# Designing a minibinder against an Acidithiobacillus carbohydrate porin

The target is a carbohydrate porin from Acidithiobacillus.

Target sequence: MMLELDQSGALDGGRYTFKMGFLRNRQKESLATSLGPNMSGFYGIGEYRWQTGPLHWGAFLQGGGAPKPINPVPWYVGGGLQVAGLFSGDRNDALSLGFSRASLRGLPHAETSYELTGIFGVMHGIHLQPDVQVIVHPGGYLPTALVGIMRLEVNFADLLGI

Starting binder: GLEVEFEIDDGDRFRLRIIPFRDEDLNILLIIEIELFRDDDGDWYLNITLLIIHNPDAADFFDEDFLDRILGYFRDDDRFRRRFYRYYFDR

A model of the two together, with the target as the first chain:
Amino acid sequence: MMLELDQSGALDGGRYTFKMGFLRNRQKESLATSLGPNMSGFYGIGEYRWQTGPLHWGAFLQGGGAPKPINPVPWYVGGGLQVAGLFSGDRNDALSLGFSRASLRGLPHAETSYELTGIFGVMHGIHLQPDVQVIVHPGGYLPTALVGIMRLEVNFADLLGI
Amino acid sequence: GLEVEFEIDDGDRFRLRIIPFRDEDLNILLIIEIELFRDDDGDWYLNITLLIIHNPDAADFFDEDFLDRILGYFRDDDRFRRRFYRYYFDR
């Protein structure tokens, strides 16, 4: 079962969104899940989007928890900032920066990640998506991981003018 | 050695994942992913992704679930939020 309350509206020339949710897992004990049988959890997400000239901004903050001892992730928090419209024309472009931290029950460390990523139109129908991540204590016990990603995305309808 | 995975999902997704390089001395994992898929609007996309991971002690930690978390947040409107949500609630 999942229940979510959503509210959005205008604020100071921008738009906000607030979401709050509750989850309960009643799967049979023979099924392994991250929440386990009769587990429950909650979360909240706040987002604000606004505009300065050609730039479209978004920021969010979120967190949640599942306090019962059977839950392997008692709490987490994350947030980020995005800016879009860095270049004019038909290109969609955005640059995003974010972080996350999740506690891990029974492990020495929380898992913390930082991410910088972009999406940039290089021609009509083609986008380039660079991404770098730093993951501190992957799995709660491993040394820092460094991740580099480069993705080329082709939308055939846009490329072919369909 | 060279590792190759091919997957066909229900509903028009074809994914080829190639692991051409894994070096335990440098703790580097290189992955190439080529994905052809159709979105909910019926538009076809091709993604070519190069992924490099450096972790001194944990080549085997980067299993399918971890790779999906790393790669999954390139999707549009839930990129950061859905990654935490999936990690925490297996979604």
């Amino acid at each position: 079962m999942m229940l979510e309350l959503d509210q959005s509206g205008a604020l100071d020339g921008g738009r906000y969104t607030f979401k709050m949710g509750f989850l309960r897992n009643r799967q049979k004990e023979s099924l392994a899940t991250s929440l386990g049988p009769n587990m429950s959890g909650f979360y909240g997400i706040g987002e604000y989007r606004w505009q300065t000239g050609p730039l479209h901004w978004g920021a969010f903050l979120q967190g949640g928890g599942a306090p019962k001892p059977i839950n392997p992730v008692p709490w987490y928090v994350g947030g980020g900032l995005q800016v879009a419209g860095l270049f004019s024309g038909d290109r969609n472009d955005a640059l995003s920066l974010g972080f996350s931290r999740a506690s891990l029950r029974g492990l020495p460390h929380a898992e913390t990640s930082y991410e910088l990523t972009g999406i940039f139109g290089v021609m009509h129908g083609i986008h380039l998506q660079p991404d770098v991540q730093v993951i501190v204590h992957p799995g709660g016990y491993l040394p820092t991981a460094l991740v580099g990603i480069m993705r080329l995305e082709v939308n055939f309808a846009d490329l072919l003018g369909i | 050695g060279l590792e190759v995975e091919f997957e066909i999902d229900d509903g028009d997704r074809f994914r080829l994942r190639i692991i051409p390089f894994r070096d335990e001395d440098l703790n580097i994992l290189l992955i190439i992913e080529i994905e052809l898929f159709r979105d909910d609007d019926g538009d076809w996309y091709l993604n070519i992704t190069l992924l490099i991971i450096h972790n001194p002690d944990a080549a085997d930690f980067f299993d399918e679930d971890f790779l999906d978390r790393i790669l999954g947040y390139f999707r549009d409107d839930d990129r950061f939020r859905r990654r935490f949500y999936r990690y925490y609630f297996d979604r």

All structures and effects described here come from computation, and none has been measured experimentally.

## Binder strand 4 and helix 2

Step 1 combines L46R with R81D, and the design ranks far lower than its parent, the starting binder. In the parent, Leu46 on strand 4 makes backbone hydrogen bonds with target Val154 and rests against target Phe156, while Arg81 on helix 2 has no consistent partner. The variant cannot be placed reliably on the target. A charge in Leu46's hydrophobic spot is a plausible cause, but Asp81 may contribute. Both substitutions are dropped.

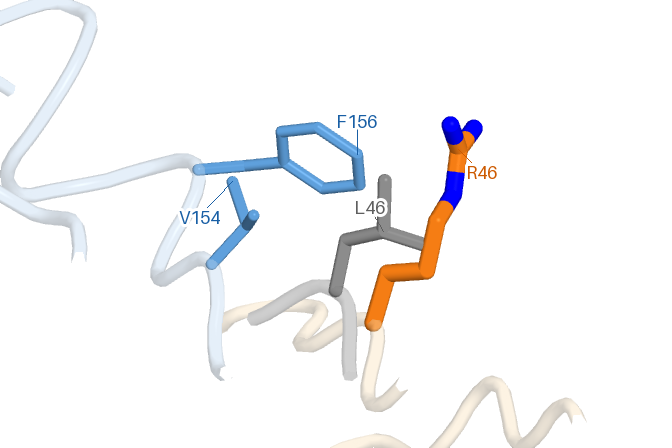
L46R beside target Val154 and Phe156, with the old side chain gray, the new one orange and target residues blue. In every panel, a dashed line is a polar contact in that particular model; the discussion ignores those that don't recur across predictions.

Step 2 tries Y45Q with F84T and ranks level with the parent. Tyr45 on strand 4 lies against target Glu153 and Asn155, hydrogen bonding to the latter. Gln45 keeps only a touch on Asn155. On helix 2, Thr84 meets target Tyr76 as Phe84 did, and the binder repositions. Neither ring seems essential, and the parent stays.

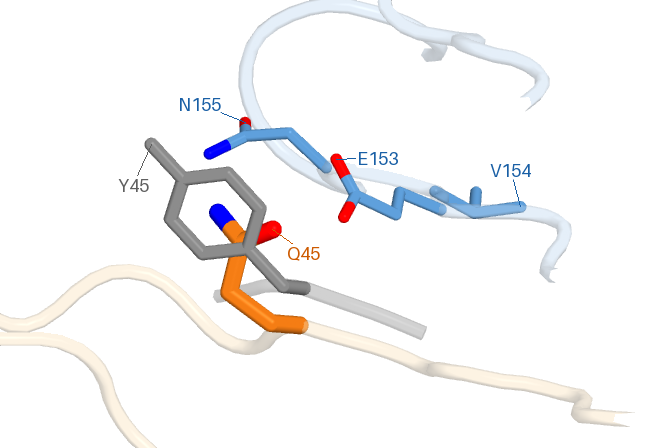
Y45Q with target Glu153, Val154 and Asn155.

Step 3 takes F84T alone, which is computed to be neutral. With the binder again repositioned, Thr84 retains target Tyr76, reaches Ser100 and hydrogen bonds to Gln62. These contacts may offset the lost ring, but the substitution is not kept.

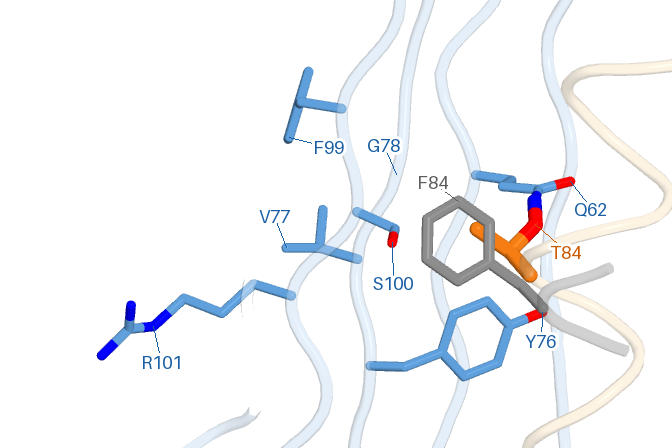
F84T near target Gln62, Tyr76 and Ser100.

Step 4, F61Y plus Y85F, also leaves the ranking essentially unchanged. Loop residue Phe61 touches target Gly139 and Leu142. Tyr61 keeps both, adds Pro138, and hydrogen bonds to Glu111 and the Gly139 backbone. On helix 2, Phe85 holds target Leu23 but exchanges Met2 for Tyr43 and Tyr76. In the altered arrangement, binder Ile70 gains a backbone hydrogen bond to target Gln133, while binder Arg81 approaches the similarly charged target Arg49. The extra bonds bring no net advantage, so the parent stands.

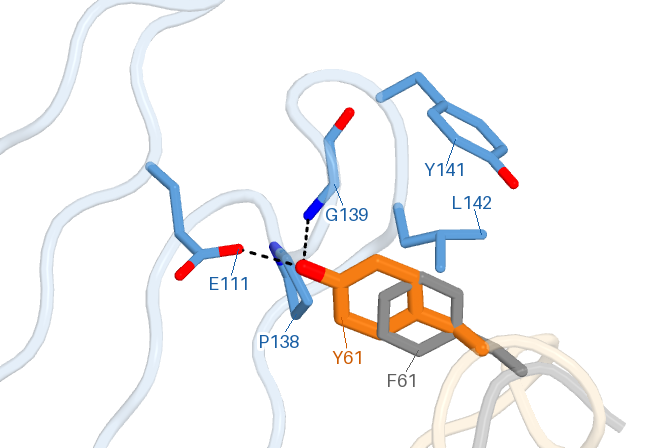
F61Y among target Glu111, Pro138, Gly139 and Leu142.

In step 5, W44L and I52M together match the parent in silico. Both strand 4 positions keep their backbone hydrogen bonds, to target Phe156 and Gly148 respectively, and Leu44 still leans on Phe156. The bond from binder Ile70 to target Gln133 reappears. Strand pairing uses the main chain, which probably explains why other hydrophobic residues fit. Neither is adopted.

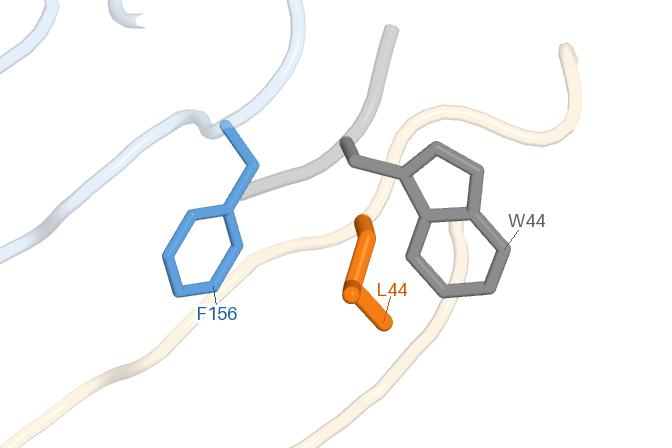
W44L next to target Phe156.

Step 6 pairs F80L with F84Q on helix 2 and ranks no higher or lower. Phe80 only grazes target Gln62, whereas Leu80 settles against Phe60, Gly80 and Gly98. Gln84 gives up target Tyr76 and merely brushes Gln62 and Ser100. The binder moves, bringing its Asp78 near another acid, target Glu47. Gains and losses may cancel, and the parent is retained.

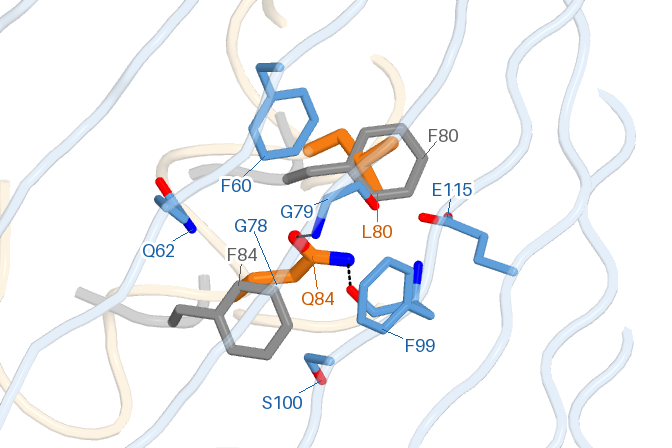
F80L and F84Q with target Phe60, Gln62 and Ser100.

## Strand 3, the end of strand 4 and helix 1

Step 7 introduces E33K, with no appreciable computed effect. Neither Glu33 nor Lys33, on strand 3, engages the target steadily, which may be why reversing the charge matters little. The binder does resettle, with its Leu67 on target Ile149 and its Phe74 on target Gly58, but the substitution is left behind.

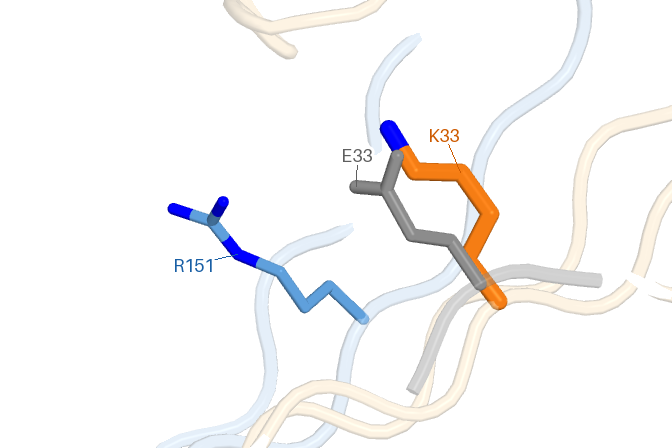
E33K with target Arg151.

Step 8 brings H54N and F66Y, and this design outperforms the parent in silico. At the end of strand 4, Asn54 preserves the backbone pairing that His54 had with target Leu146. On helix 1, Phe66 lay against target Ile135, whereas Tyr66 contacts Glu111 and hydrogen bonds to it, a natural role for a hydroxyl facing a carboxylate. As the binder adjusts, its Asp57 meets target Leu142, its Tyr87 meets target Ala102, and its Leu71 forms a backbone hydrogen bond to target Arg151. The tyrosine is an attractive explanation, but neither substitution is tested alone against the start. Both enter the new parent.

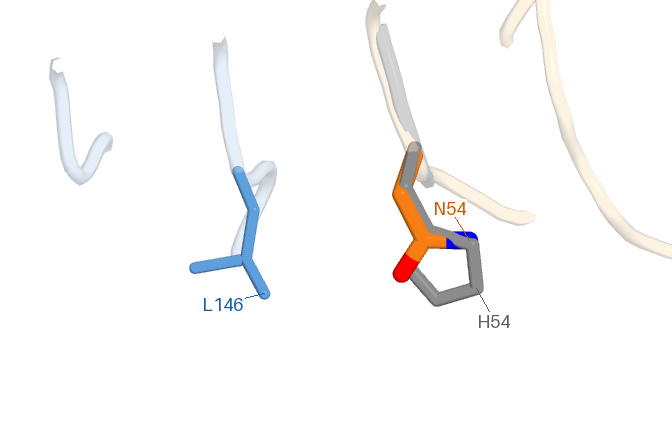
H54N beside target Leu146.

## The helices against the target's sheet

Step 9 tests F62Y with F84L, a pair computed to be neutral. Loop residue Phe62 sits against target Pro138 and Ala145, which Tyr62 hardly reaches. Phe84 now covers target Phe60, Gly98, Phe99 and Ser100, with a backbone hydrogen bond to Gln62, while Leu84 touches Gln62, Tyr76 and Ser100. Binder Arg69 gains hydrogen bonds to target Ser100 and Ser113, but binder Arg83 loses its salt bridge to target Glu115. This looks like an even trade, and the parent stays.

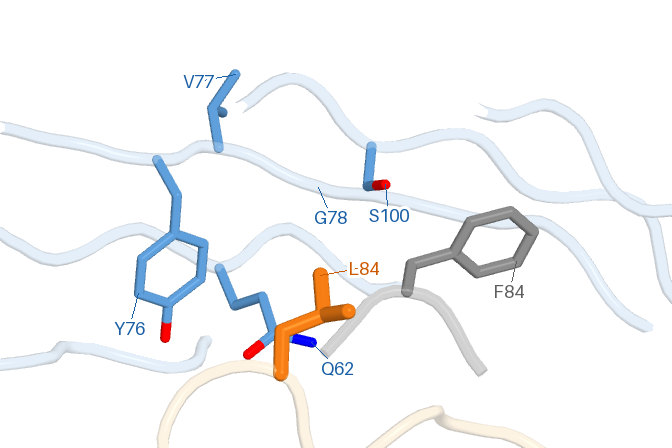
F84L near target Gln62, Tyr76 and Ser100, with the old binder laid onto the new pose.

Step 10, L71I with R81N, ranks alongside the parent. On helix 1, Ile71 loses Leu71's backbone hydrogen bond to target Arg151. Arg81 was close to the positive target Lys19, while neutral Asn81 contacts Phe60 and makes a backbone hydrogen bond to Gln62. Any relief from repulsion yields no overall gain, and neither is kept.

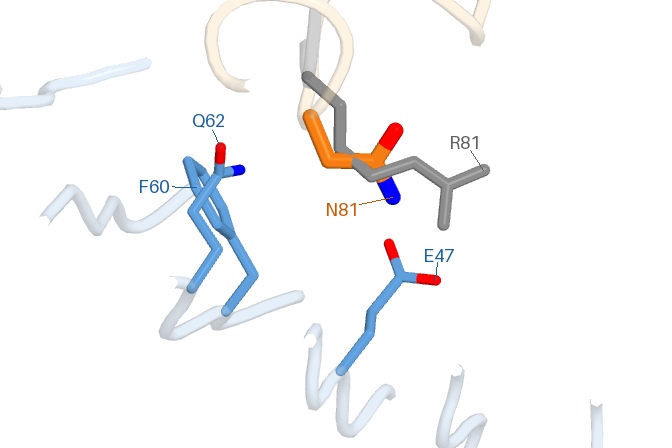
R81N with target Glu47, Phe60 and Gln62.

Step 11 is R79A, and the ranking holds steady. Arg79 on helix 2 hydrogen bonds to target Gln129, whereas the short Ala79 has no lasting contact. Binder Tyr88 meanwhile gains contact with target Trp75 and hydrogen bonds to the backbone of Trp75 and Tyr76. The arginine's bond appears dispensable or compensated. The parent is unchanged.

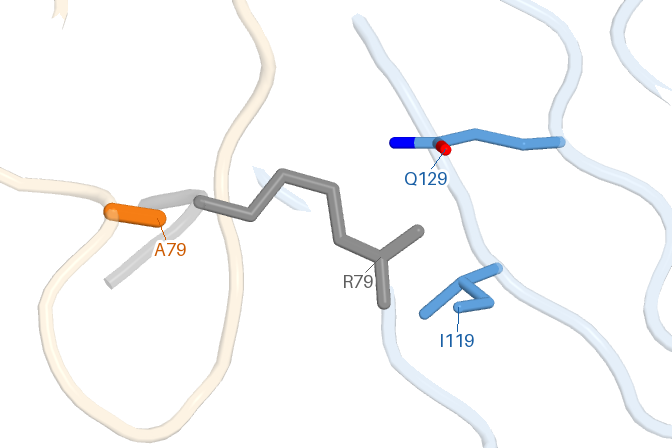
R79A with target Ile119 and Gln129.

## Strand 4, its adjoining loop and helix 2

In step 12, N54A performs like the parent in silico. Ala54 maintains the backbone pairing with target Leu146, and binder Tyr66 picks up target Ile135. Histidine, asparagine and alanine all support this pairing, so the asparagine side chain itself is unlikely to explain step 8, although removing histidine could have mattered. Asn54 stays.

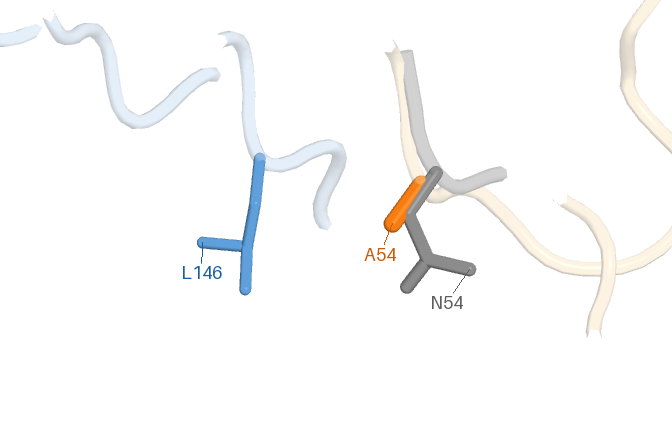
N54A beside target Leu146.

Step 13 makes the loop substitution D60A, which is computed to be favorable. Neither Asp60 nor Ala60 has a steady target partner. Binder Leu71 even loses its bond to target Arg151, and binder Tyr87 leaves target Val73, so the contacts do not explain the gain. Removing a charge from this acidic stretch might help the loop adopt its bound shape, but that is conjecture. Ala60 joins the parent.

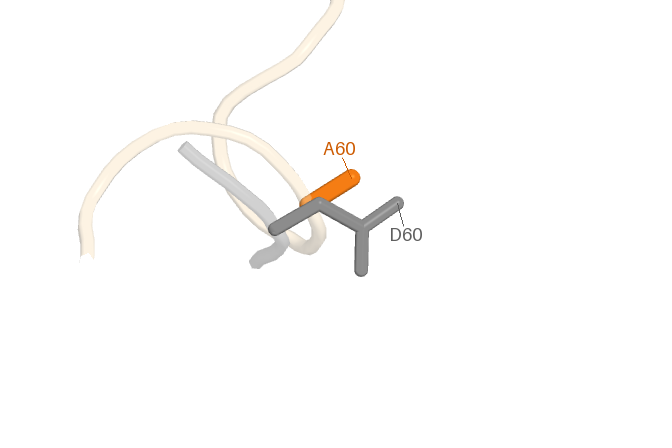
D60A, with no target residue close enough to be drawn.

Step 14 tries L50S, and the design underperforms the parent in silico. Ser50, midway along strand 4, keeps Leu50's backbone hydrogen bonds with target Met150, and binder Leu71 regains its bond to target Arg151. Lost contacts therefore offer no explanation. A small polar residue may support the strand or its hydrophobic surroundings less well, so Leu50 remains.

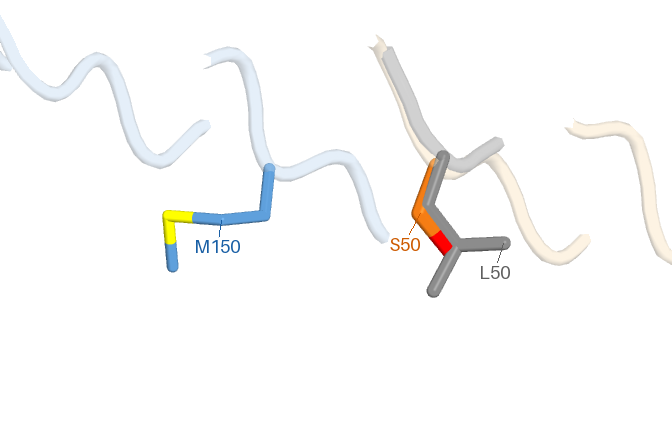
L50S opposite target Met150.

Step 15 combines D43N and R81W, with a computed result on a par with the parent. Asp43 on strand 4 skims target Asn155 and Ala157, and Asn43 only the latter. Arg81 forms a salt bridge with target Glu47 but sits near the positive Lys19 and Arg49. Trp81 exchanges that mixed environment for contact with Phe60. Binder Phe74 moves from target Arg151 to Gly98 and Glu115, and binder Phe80 loses target Gly58 and Ala59. Neither substitution is carried forward.

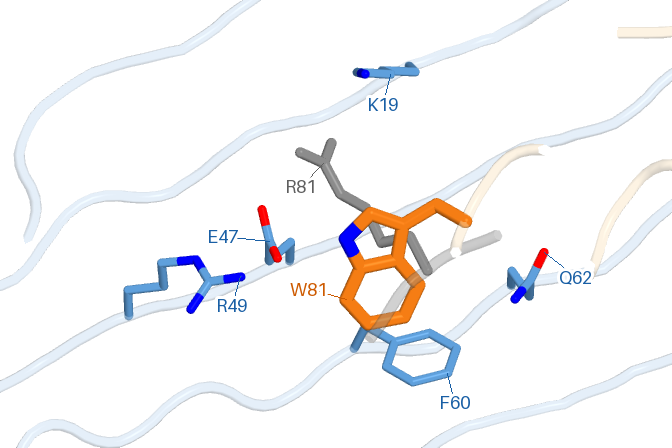
R81W among target Lys19, Glu47, Arg49 and Phe60.

## The interface as a whole

The best design is the one from step 13, carrying H54N, D60A and F66Y. It ranks far higher than the start, and its interface is predicted with confidence.

Final binder: GLEVEFEIDDGDRFRLRIIPFRDEDLNILLIIEIELFRDDDGDWYLNITLLIINNPDAAAFFDEDYLDRILGYFRDDDRFRRRFYRYYFDR

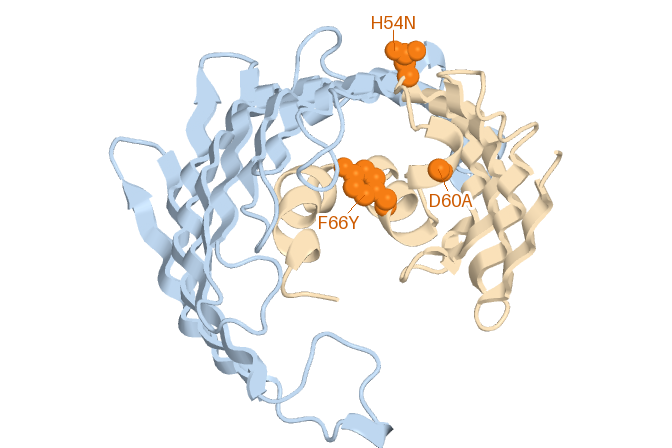
The final complex, with the target pale blue, the binder pale orange and side chains that differ from the start as orange spheres.

The predictions favor a binder that extends the target's sheet, with the even-numbered binder residues from 44 to 54 pairing along target Phe156 to Leu146. They favor leucine at 50 and probably a hydrophobic residue at 46, while 44 and 52 accept other hydrophobic side chains and 54 can be small. Between these, binder Thr49 hydrogen bonds to target Arg151, and binder Leu51 and Ile53 cover target Ile149 and Val147.

Beyond the strand, the favored design has alanine at 60, aromatic residues at 61 and 62 near target Pro138, and tyrosines at 66 and 87 bonding to target Glu111. Helix 2 lays Phe80 and Phe84 across the sheet around target Phe60, though positions 79, 81 and 84 tolerate quite different side chains. The predictions argue against serine at 50, a return to aspartate at 60, and Arg46 combined with Asp81.